The target is a TetR/AcrR family transcriptional regulator C-terminal domain-containing protein from Actinomycetes.

Target sequence: MANEAGVAKPTVYNHLTDKETLFRHAMEAAADAVMAENLAVVERLREPGDDLRAALEDMAYRMLQVCCGERSRALRRLTYAQAADFPDLIEIVRGRTAIRLGEALADRLARLSLAGRLRRGDPARAAEQLLALLTGPMEVRSRLGTRKVSAAETRTVARSAVDTFLRAYEAAATEHP

Starting binder sequence: SEIEEAEEEFSEKITEFVEEQLEENPGDMKKVAEKANRFFEKITANQSKKIRDLFFELYLKLILELLQ

In silico complex, binder last:
Amino acid sequence: MANEAGVAKPTVYNHLTDKETLFRHAMEAAADAVMAENLAVVERLREPGDDLRAALEDMAYRMLQVCCGERSRALRRLTYAQAADFPDLIEIVRGRTAIRLGEALADRLARLSLAGRLRRGDPARAAEQLLALLTGPMEVRSRLGTRKVSAAETRTVARSAVDTFLRAYEAAATEHP
Amino acid sequence: SEIEEAEEEFSEKITEFVEEQLEENPGDMKKVAEKANRFFEKITANQSKKIRDLFFELYLKLILELLQ
């Protein structure tokens, strides 16, 4: 059969237009800027002060403000509007953010555990669970980003998430159960 | 209106900058995108958060429209 090897070099993906590549990089850089805001919020847990619950509530509230803010919503709208032409945008915009934010939060939670402020355990799982407690209710209240959520509602979500989280992860008290 | 004029001026600045960077950096779309994002932040730095956020989506749409 056809053993004759003219090696045809594939050029298919090399000819995606430079302009399509430009848009991907612009979306990536924009998503990274929003993520940098959230990373800065997580870094506030470096010095939580005497009242850990208040520190976690403040961090959670600020994180929800960024994640549900107008820039995050704009990125989401563009990602979904362009998904047919740019199927990789979901990974570029959401995948990178979720991984990096989860890692930063896990690092802060691990340090709180080493300092005796939280129960020892699996900080990656704790971070994942805290983020789920925040984003799950917020997606419902915001109708997947189509409805603006008031500051009062956002604080309620943050407070409830932190309350549940601390019931699971607060440091063991000296008093026996 | 003043808002429409601001949007037109913004759009012209972004488009001209990106077109210049495409000519100056042929084939380096990552560099062009990074410069464009930095330019966007620079020209909106003195605006309120509301205005910066409004122009953020317009900026990304302008980049997409250059593909057309």

Every structure and binding effect described here comes from computation, and none has been measured.

Does making Arg52→Gln, Ile63→Met and Leu67→Ala together in the binder's third helix raise predicted binding?

Result: It does, and this variant replaces the start as the reference, the best design so far. Arg52 sits near the target's Arg71, so neutral Gln may ease repulsion, although the binder's Lys49 now approaches that arginine. Met63 keeps the target's Leu22 and Ala26 but leaves Phe23, which Ala67 picks up alongside Lys19. No single substitution can be credited.

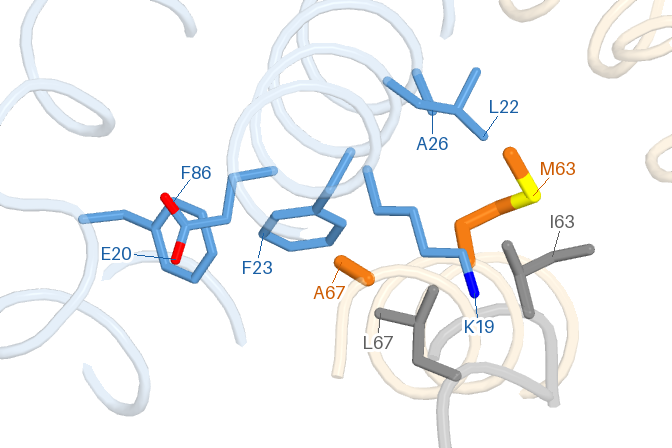
Ile63→Met and Leu67→Ala near the target's Lys19, Leu22, Phe23 and Ala26, with old side chains gray, new ones orange and target residues blue. Each close-up shows one of several predicted models, with close polar atoms joined by dashes; the text follows the consensus of the predictions, so the two can differ.

If we make Phe39→Tyr in the second helix, do we lose predicted affinity?

Result: No, it is about the same, and the reference stays. Neither ring makes lasting contact with the target, so the added hydroxyl probably has little to influence.

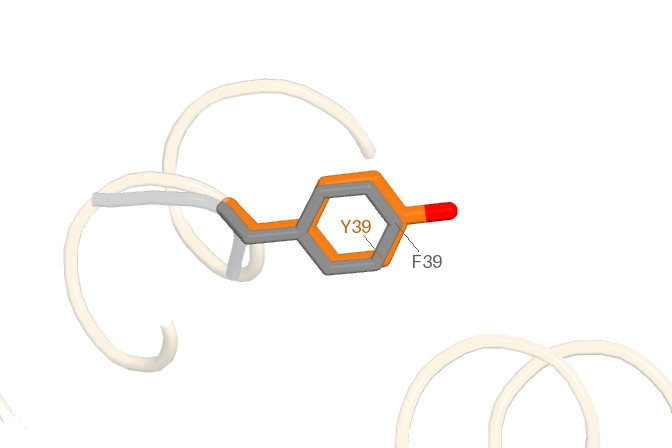
Phe39→Tyr, with no target residue near enough to draw.

Is the Leu64→Ile variant predicted to bind more tightly or more loosely than the reference?

Result: Far more loosely, so Leu stays. In the third helix, Leu64 lies against the target's Phe23, Gln82 and Phe86. Ile trades Phe86 for Leu78, while the binder's Phe56 loses the target's Ala74 and Leu75. The two side chains are equally large and hydrophobic, which suggests that shape matters: Ile branches nearer the backbone and may shift how the helix sits.

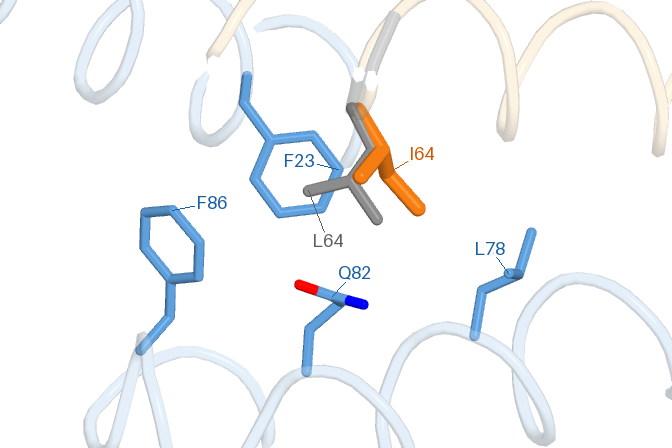
Leu64→Ile beside the target's Phe23, Leu78, Gln82 and Phe86.

Do Met29→Glu, Phe56→Trp and Ala67→Ile improve predicted binding?

Result: They don't; they lower it sharply and are discarded. Glu29, in the second helix, loses the target's Asp18, while Ile67 adds Phe86. Trp56, in the third, hydrogen-bonds to the backbone of the target's Arg71 but gives up Ala74 and Leu75, and the binder's Asp53 loses its salt bridge to Arg71. The larger ring may fit poorly, though this step does not isolate it.

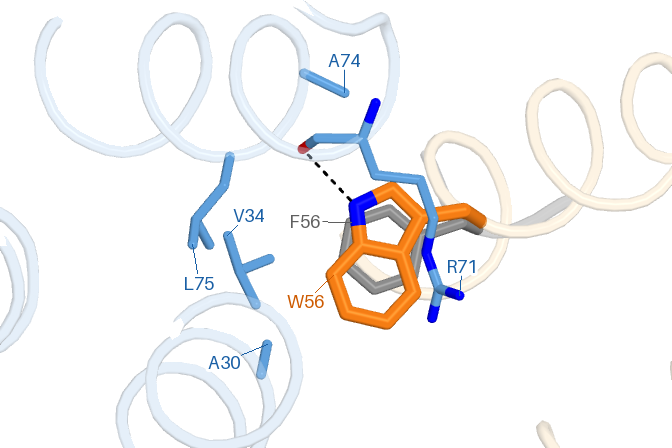
Phe56→Trp near the target's Ala30, Arg71, Ala74 and Leu75.

If we make Asn37→Phe in the second helix, does predicted affinity fall?

Result: No, it rises, and this becomes the reference. Asn37 touches only the target's Ala29, whereas Phe covers Ala29, Ala30 and Ala33. Alanines leave a shallow nonpolar surface that suits a broad ring. Burying it apparently outweighs the loss of a salt bridge between the binder's Glu41 and the target's Arg71.

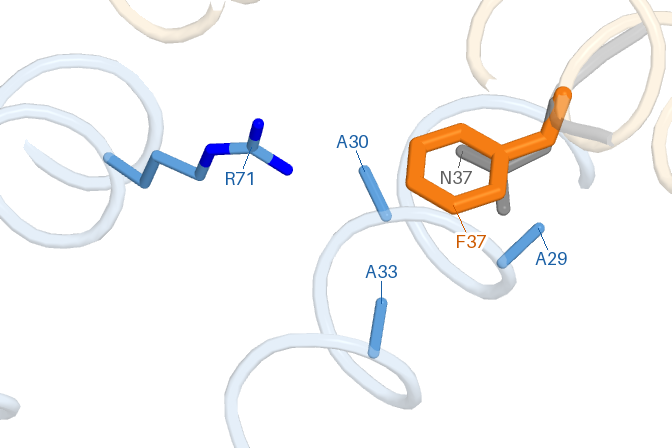
Asn37→Phe beside the target's Ala29, Ala30 and Ala33.

Do Glu7→Leu, Met29→Glu and Leu60→Ile make the modelled binding tighter or looser?

Result: Neither; it is about as strong, and the reference stands. Position 7, in the first helix, stays clear of the target. Glu29 retains the target's Asp18, Thr21 and Leu22, but puts a negative charge near Asp18. Ile60, in the third helix, adds the target's Ala74 and Leu78 to Met27 and Leu75. These effects may be small or may cancel.

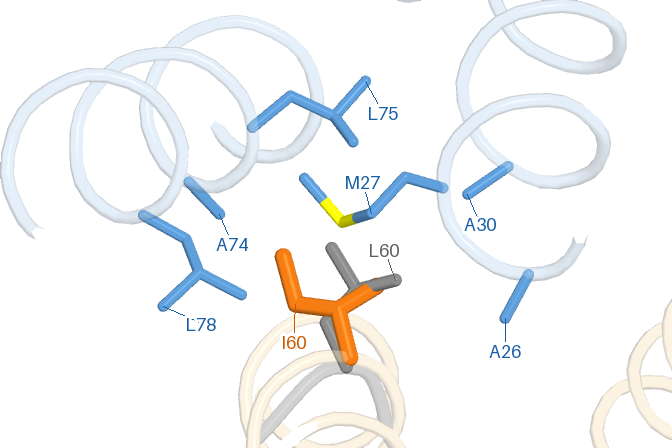
Leu60→Ile among the target's Met27, Ala74, Leu75 and Leu78.

Do Met29→Leu, Phe56→Val and Leu64→Asn raise predicted binding?

Result: They don't; it drops steeply, and none is kept. Leu29 touches the same residues as Met. Val56, however, loses the target's Ala30, Ala74 and Leu75, keeping only Arg71, and polar Asn64 keeps Phe23 but loses Gln82. Reduced hydrophobic packing at these two positions is the likely cost.

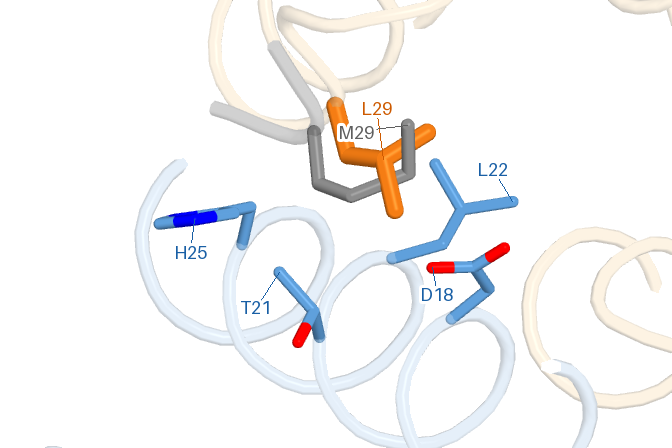
Met29→Leu near the target's Asp18, Thr21 and Leu22.

If we make Phe56→Gln, Leu64→Phe and Leu66→Gln, do we lose predicted affinity?

Result: Yes, a great deal, so the reference is unchanged. Gln56 hydrogen-bonds to the target's Arg71 but abandons Ala30, Ala74 and Leu75. Phe64 adds the target's Phe86, and position 66 only grazes Lys19 with either side chain. A hydrogen bond seems a poor exchange for the ring's packing, although Phe64 could share the blame.

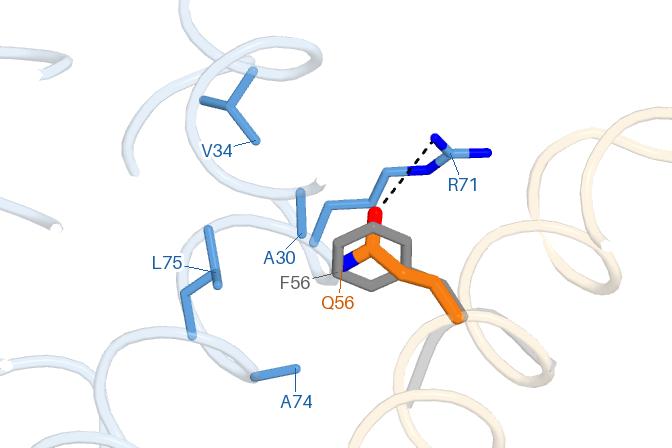
Phe56→Gln near the target's Ala30, Arg71, Ala74 and Leu75.

Is the Phe37→Lys variant expected to bind more tightly or more loosely than the reference?

Result: More loosely, so Phe stays. Lys holds the target's Ala29 but uncovers Ala30 and Ala33. Like the original Asn, it reaches just one of the three alanines, supporting the idea that this patch favors a broad nonpolar partner.

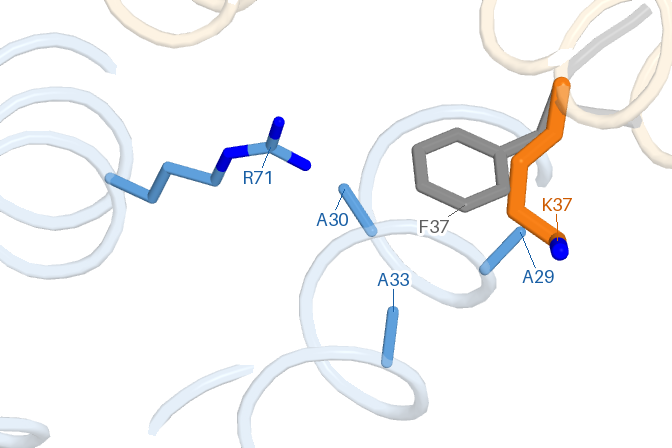
Phe37→Lys beside the target's Ala29, Ala30 and Ala33.

Do Met29→Pro, Leu58→Ile and Leu60→Ile strengthen predicted binding?

Result: They don't; it is flat, and they are not adopted. Pro29 lets go of the target's Asp18 but keeps Thr21 and Leu22. Position 58 has no stable contact either way, and Ile60 again adds the target's Ala74 and Leu78. Position 29 appears forgiving, and position 60 seems to accept the Ile that position 64 does not.

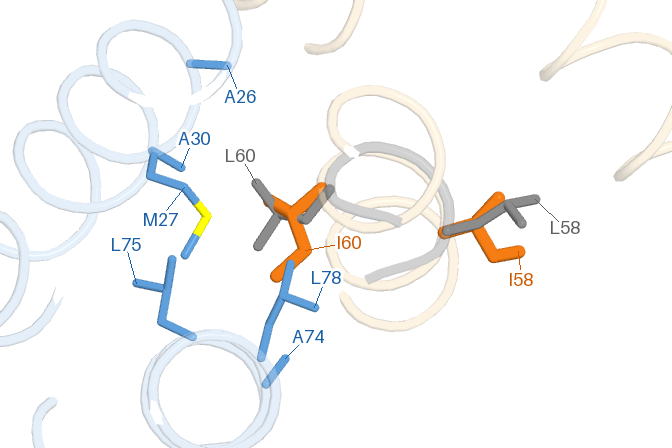
Leu60→Ile and Leu58→Ile, shown with the target's Met27, Ala74, Leu75 and Leu78.

If we make Lys30→Phe, Asp53→Gln and Leu60→Trp, does predicted affinity suffer?

Result: Yes, severely, and the variant is dropped. In the reference, Lys30 rests on the target's His25, Asp53 pairs with Arg71, and Leu60 fits against Met27 and Leu75. The variant cannot be placed reliably on the target, so its contacts are unknown. Removing the salt bridge and crowding position 60 are both plausible causes.

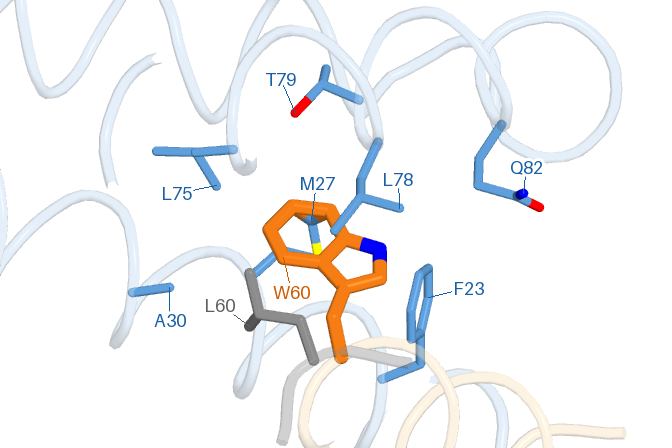
Leu60→Trp near the target's Phe23, Met27, Leu75 and Leu78.

With Met29→Leu, Tyr59→Val and Leu60→Val, is binding predicted to be tighter or looser?

Result: Much looser, so the reference holds. Leu29 again preserves its contacts, while Val59 loses Tyr's light touch on the target's Ala26. Val60 reaches Leu78 of the target in place of Met27 and Leu75, and the binder's Phe56 slips off Ala74 and Leu75. Val may be too short to fill space that Leu and Ile can, though the change at 59 could also matter.

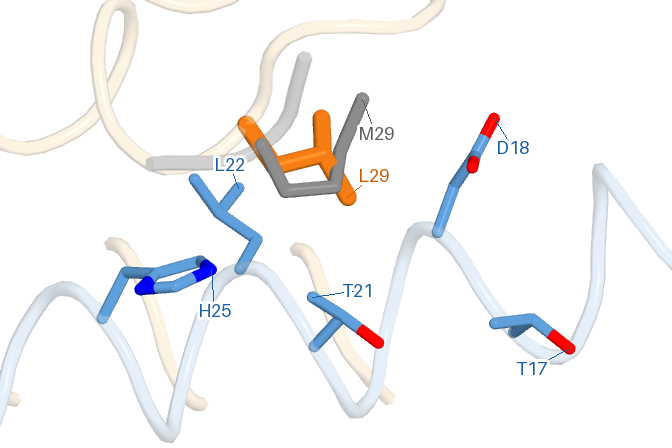
Met29→Leu beside the target's Asp18, Thr21, Leu22 and His25.

Do Met29→Asn, Phe56→Asp and Leu64→Thr increase predicted binding?

Result: They don't; it falls greatly, and all are set aside. Three hydrophobic side chains that meet the target around Leu22, Leu75 and Phe23 become smaller and polar. No dependable bound arrangement emerges, so new contacts cannot be read, but the loss of so much nonpolar surface is a reasonable explanation.

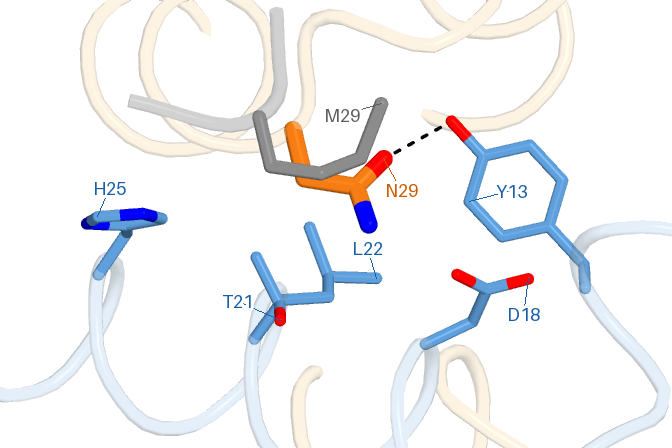
Met29→Asn near the target's Asp18, Thr21 and Leu22.

If we make Phe37→Tyr, Phe56→Tyr and Ala67→Leu, do we give up predicted affinity?

Result: No, it is roughly maintained, and the reference remains. Both tyrosines keep the contacts of the phenylalanines they replace, and Tyr56 adds a hydrogen bond to the backbone of the target's Ala30. Leu67 adds the target's Glu20 and Phe86. Preserving the six-membered rings probably preserves the fit, while the extra contacts bring no evident net gain.

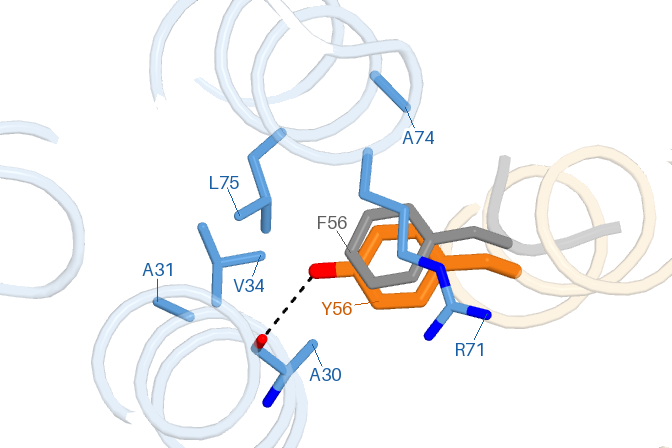
Phe56→Tyr among the target's Ala30, Arg71, Ala74 and Leu75.

Is the variant with Ala33→Val, Asp53→Ile and Gln68→Asp predicted to bind more tightly or more loosely?

Result: Far more loosely, and it is not kept. In the second helix, Val33 adds the target's Leu22 to His25 and Ala26, while the binder's Phe37 loses the target's Ala29. Ile53 still touches the target's Glu70 but cannot form the salt bridge with Arg71, and terminal Asp68 loses a faint contact with Gln82. The missing charge pair or extra bulk at 33 could each be responsible.

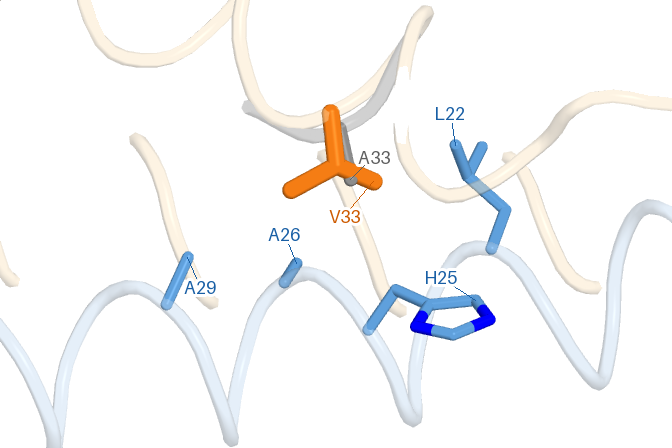
Ala33→Val beside the target's Leu22, His25 and Ala26.

Do Phe37→Lys, Phe40→Tyr and Lys49→Phe raise predicted binding?

Result: They don't; they reduce it greatly and are left behind. Lys37 again uncovers the target's Ala30 and Ala33. Position 40 only brushes the target's Arg71 with either ring, and Phe49 removes a like charge near that arginine without making a stable contact. The contacts do not clearly explain why this fares worse than Lys37 alone.

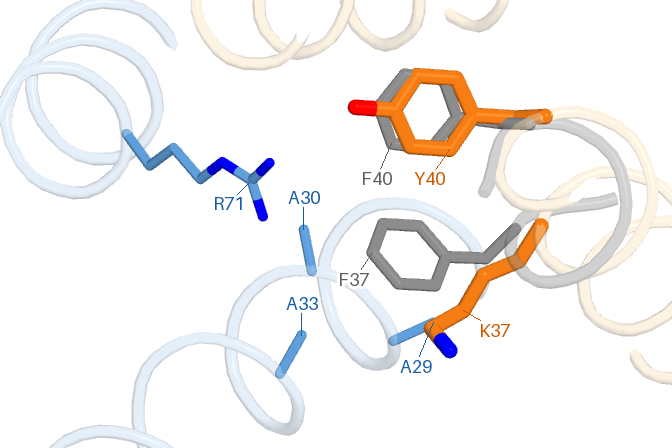
Phe37→Lys and Phe40→Tyr, shown with the target's Ala29, Ala30, Ala33 and Arg71.

If we make Glu19→Lys, Lys42→Arg and Gln68→Arg in the binder, do we lose predicted affinity?

Result: No, it holds about level, and we keep the reference. Positions 19 and 42, in the first and second helices, stay out of steady contact. Arg68 turns a glancing touch on the target's Gln82 into a hydrogen bond, but at the chain's end such a bond may be too exposed to add much.

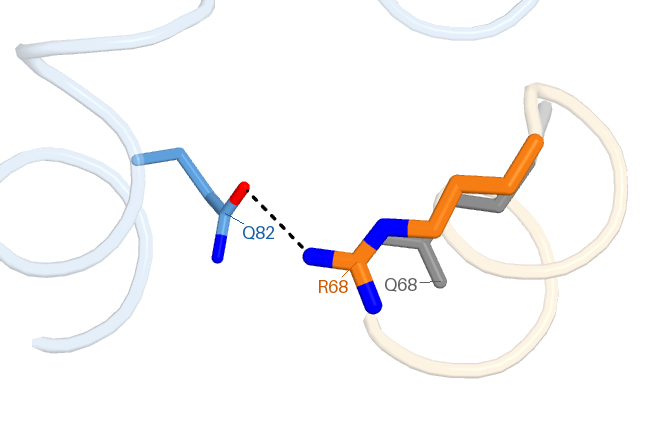
Gln68→Arg beside the target's Gln82.

Does Leu66→Val make predicted binding tighter or looser than in the reference?

Result: Neither; it is much the same, so Leu stays. Leu66 skims the target's Lys19, and Val skims Lys19 and Leu22. This position near the end of the third helix probably buries too little for its size to matter much.

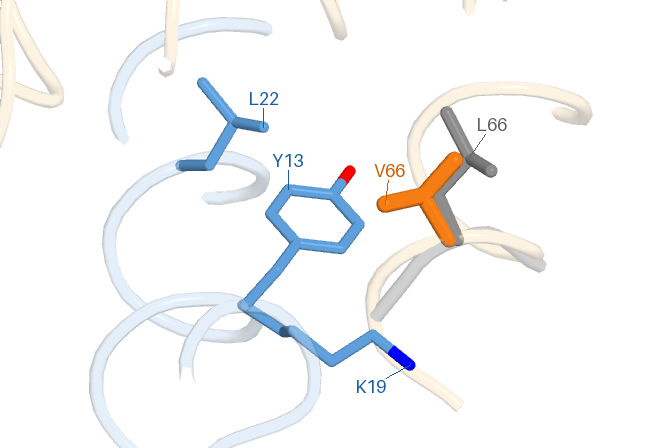
Leu66→Val near the target's Lys19 and Leu22.

The best design overall carries Arg52→Gln, Ile63→Met and Leu67→Ala from the first step and Asn37→Phe from the fifth. It is predicted to bind far better than the start, with a confidently modelled interface.

Final binder sequence: SEIEEAEEEFSEKITEFVEEQLEENPGDMKKVAEKAFRFFEKITANQSKKIQDLFFELYLKLMLELAQ

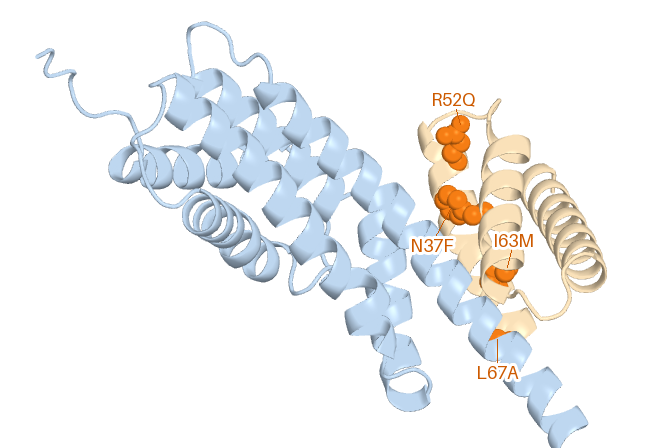
The final complex, with the target pale blue, the binder pale orange and side chains that differ from the start shown as orange spheres.

For this target, the predictions favor well-fitted hydrophobic side chains on the binder's second and third helices. The clearest preferences, each tested alone, are Phe at 37, covering the target's Ala29, Ala30 and Ala33, and Leu at 64, against its Phe23 and Gln82. Combined substitutions point to Phe or Tyr at 56, over the target's Ala30, Arg71, Ala74 and Leu75, and Leu or Ile at 60, against its Met27 and Leu75.

Around that core, the favored design keeps a small Ala at 33, Met at 63 and Ala at 67. Its Asp53 and Glu57 pair with the target's Arg71 and Arg77, and neutral Gln52 replaces a positive charge near Arg71, though none of these is tested alone. Position 29 and the peripheral positions 39, 66 and 68 appear to allow more freedom.

The predictions argue against Lys at 37 and Ile at 64. With less certainty, they also disfavor small or polar residues at 56 and 64, Trp at 56 or 60, Val at 60 and removal of the charge at 53. Added hydrogen bonds bring no evident predicted gain here, least of all when they come at the expense of nonpolar packing.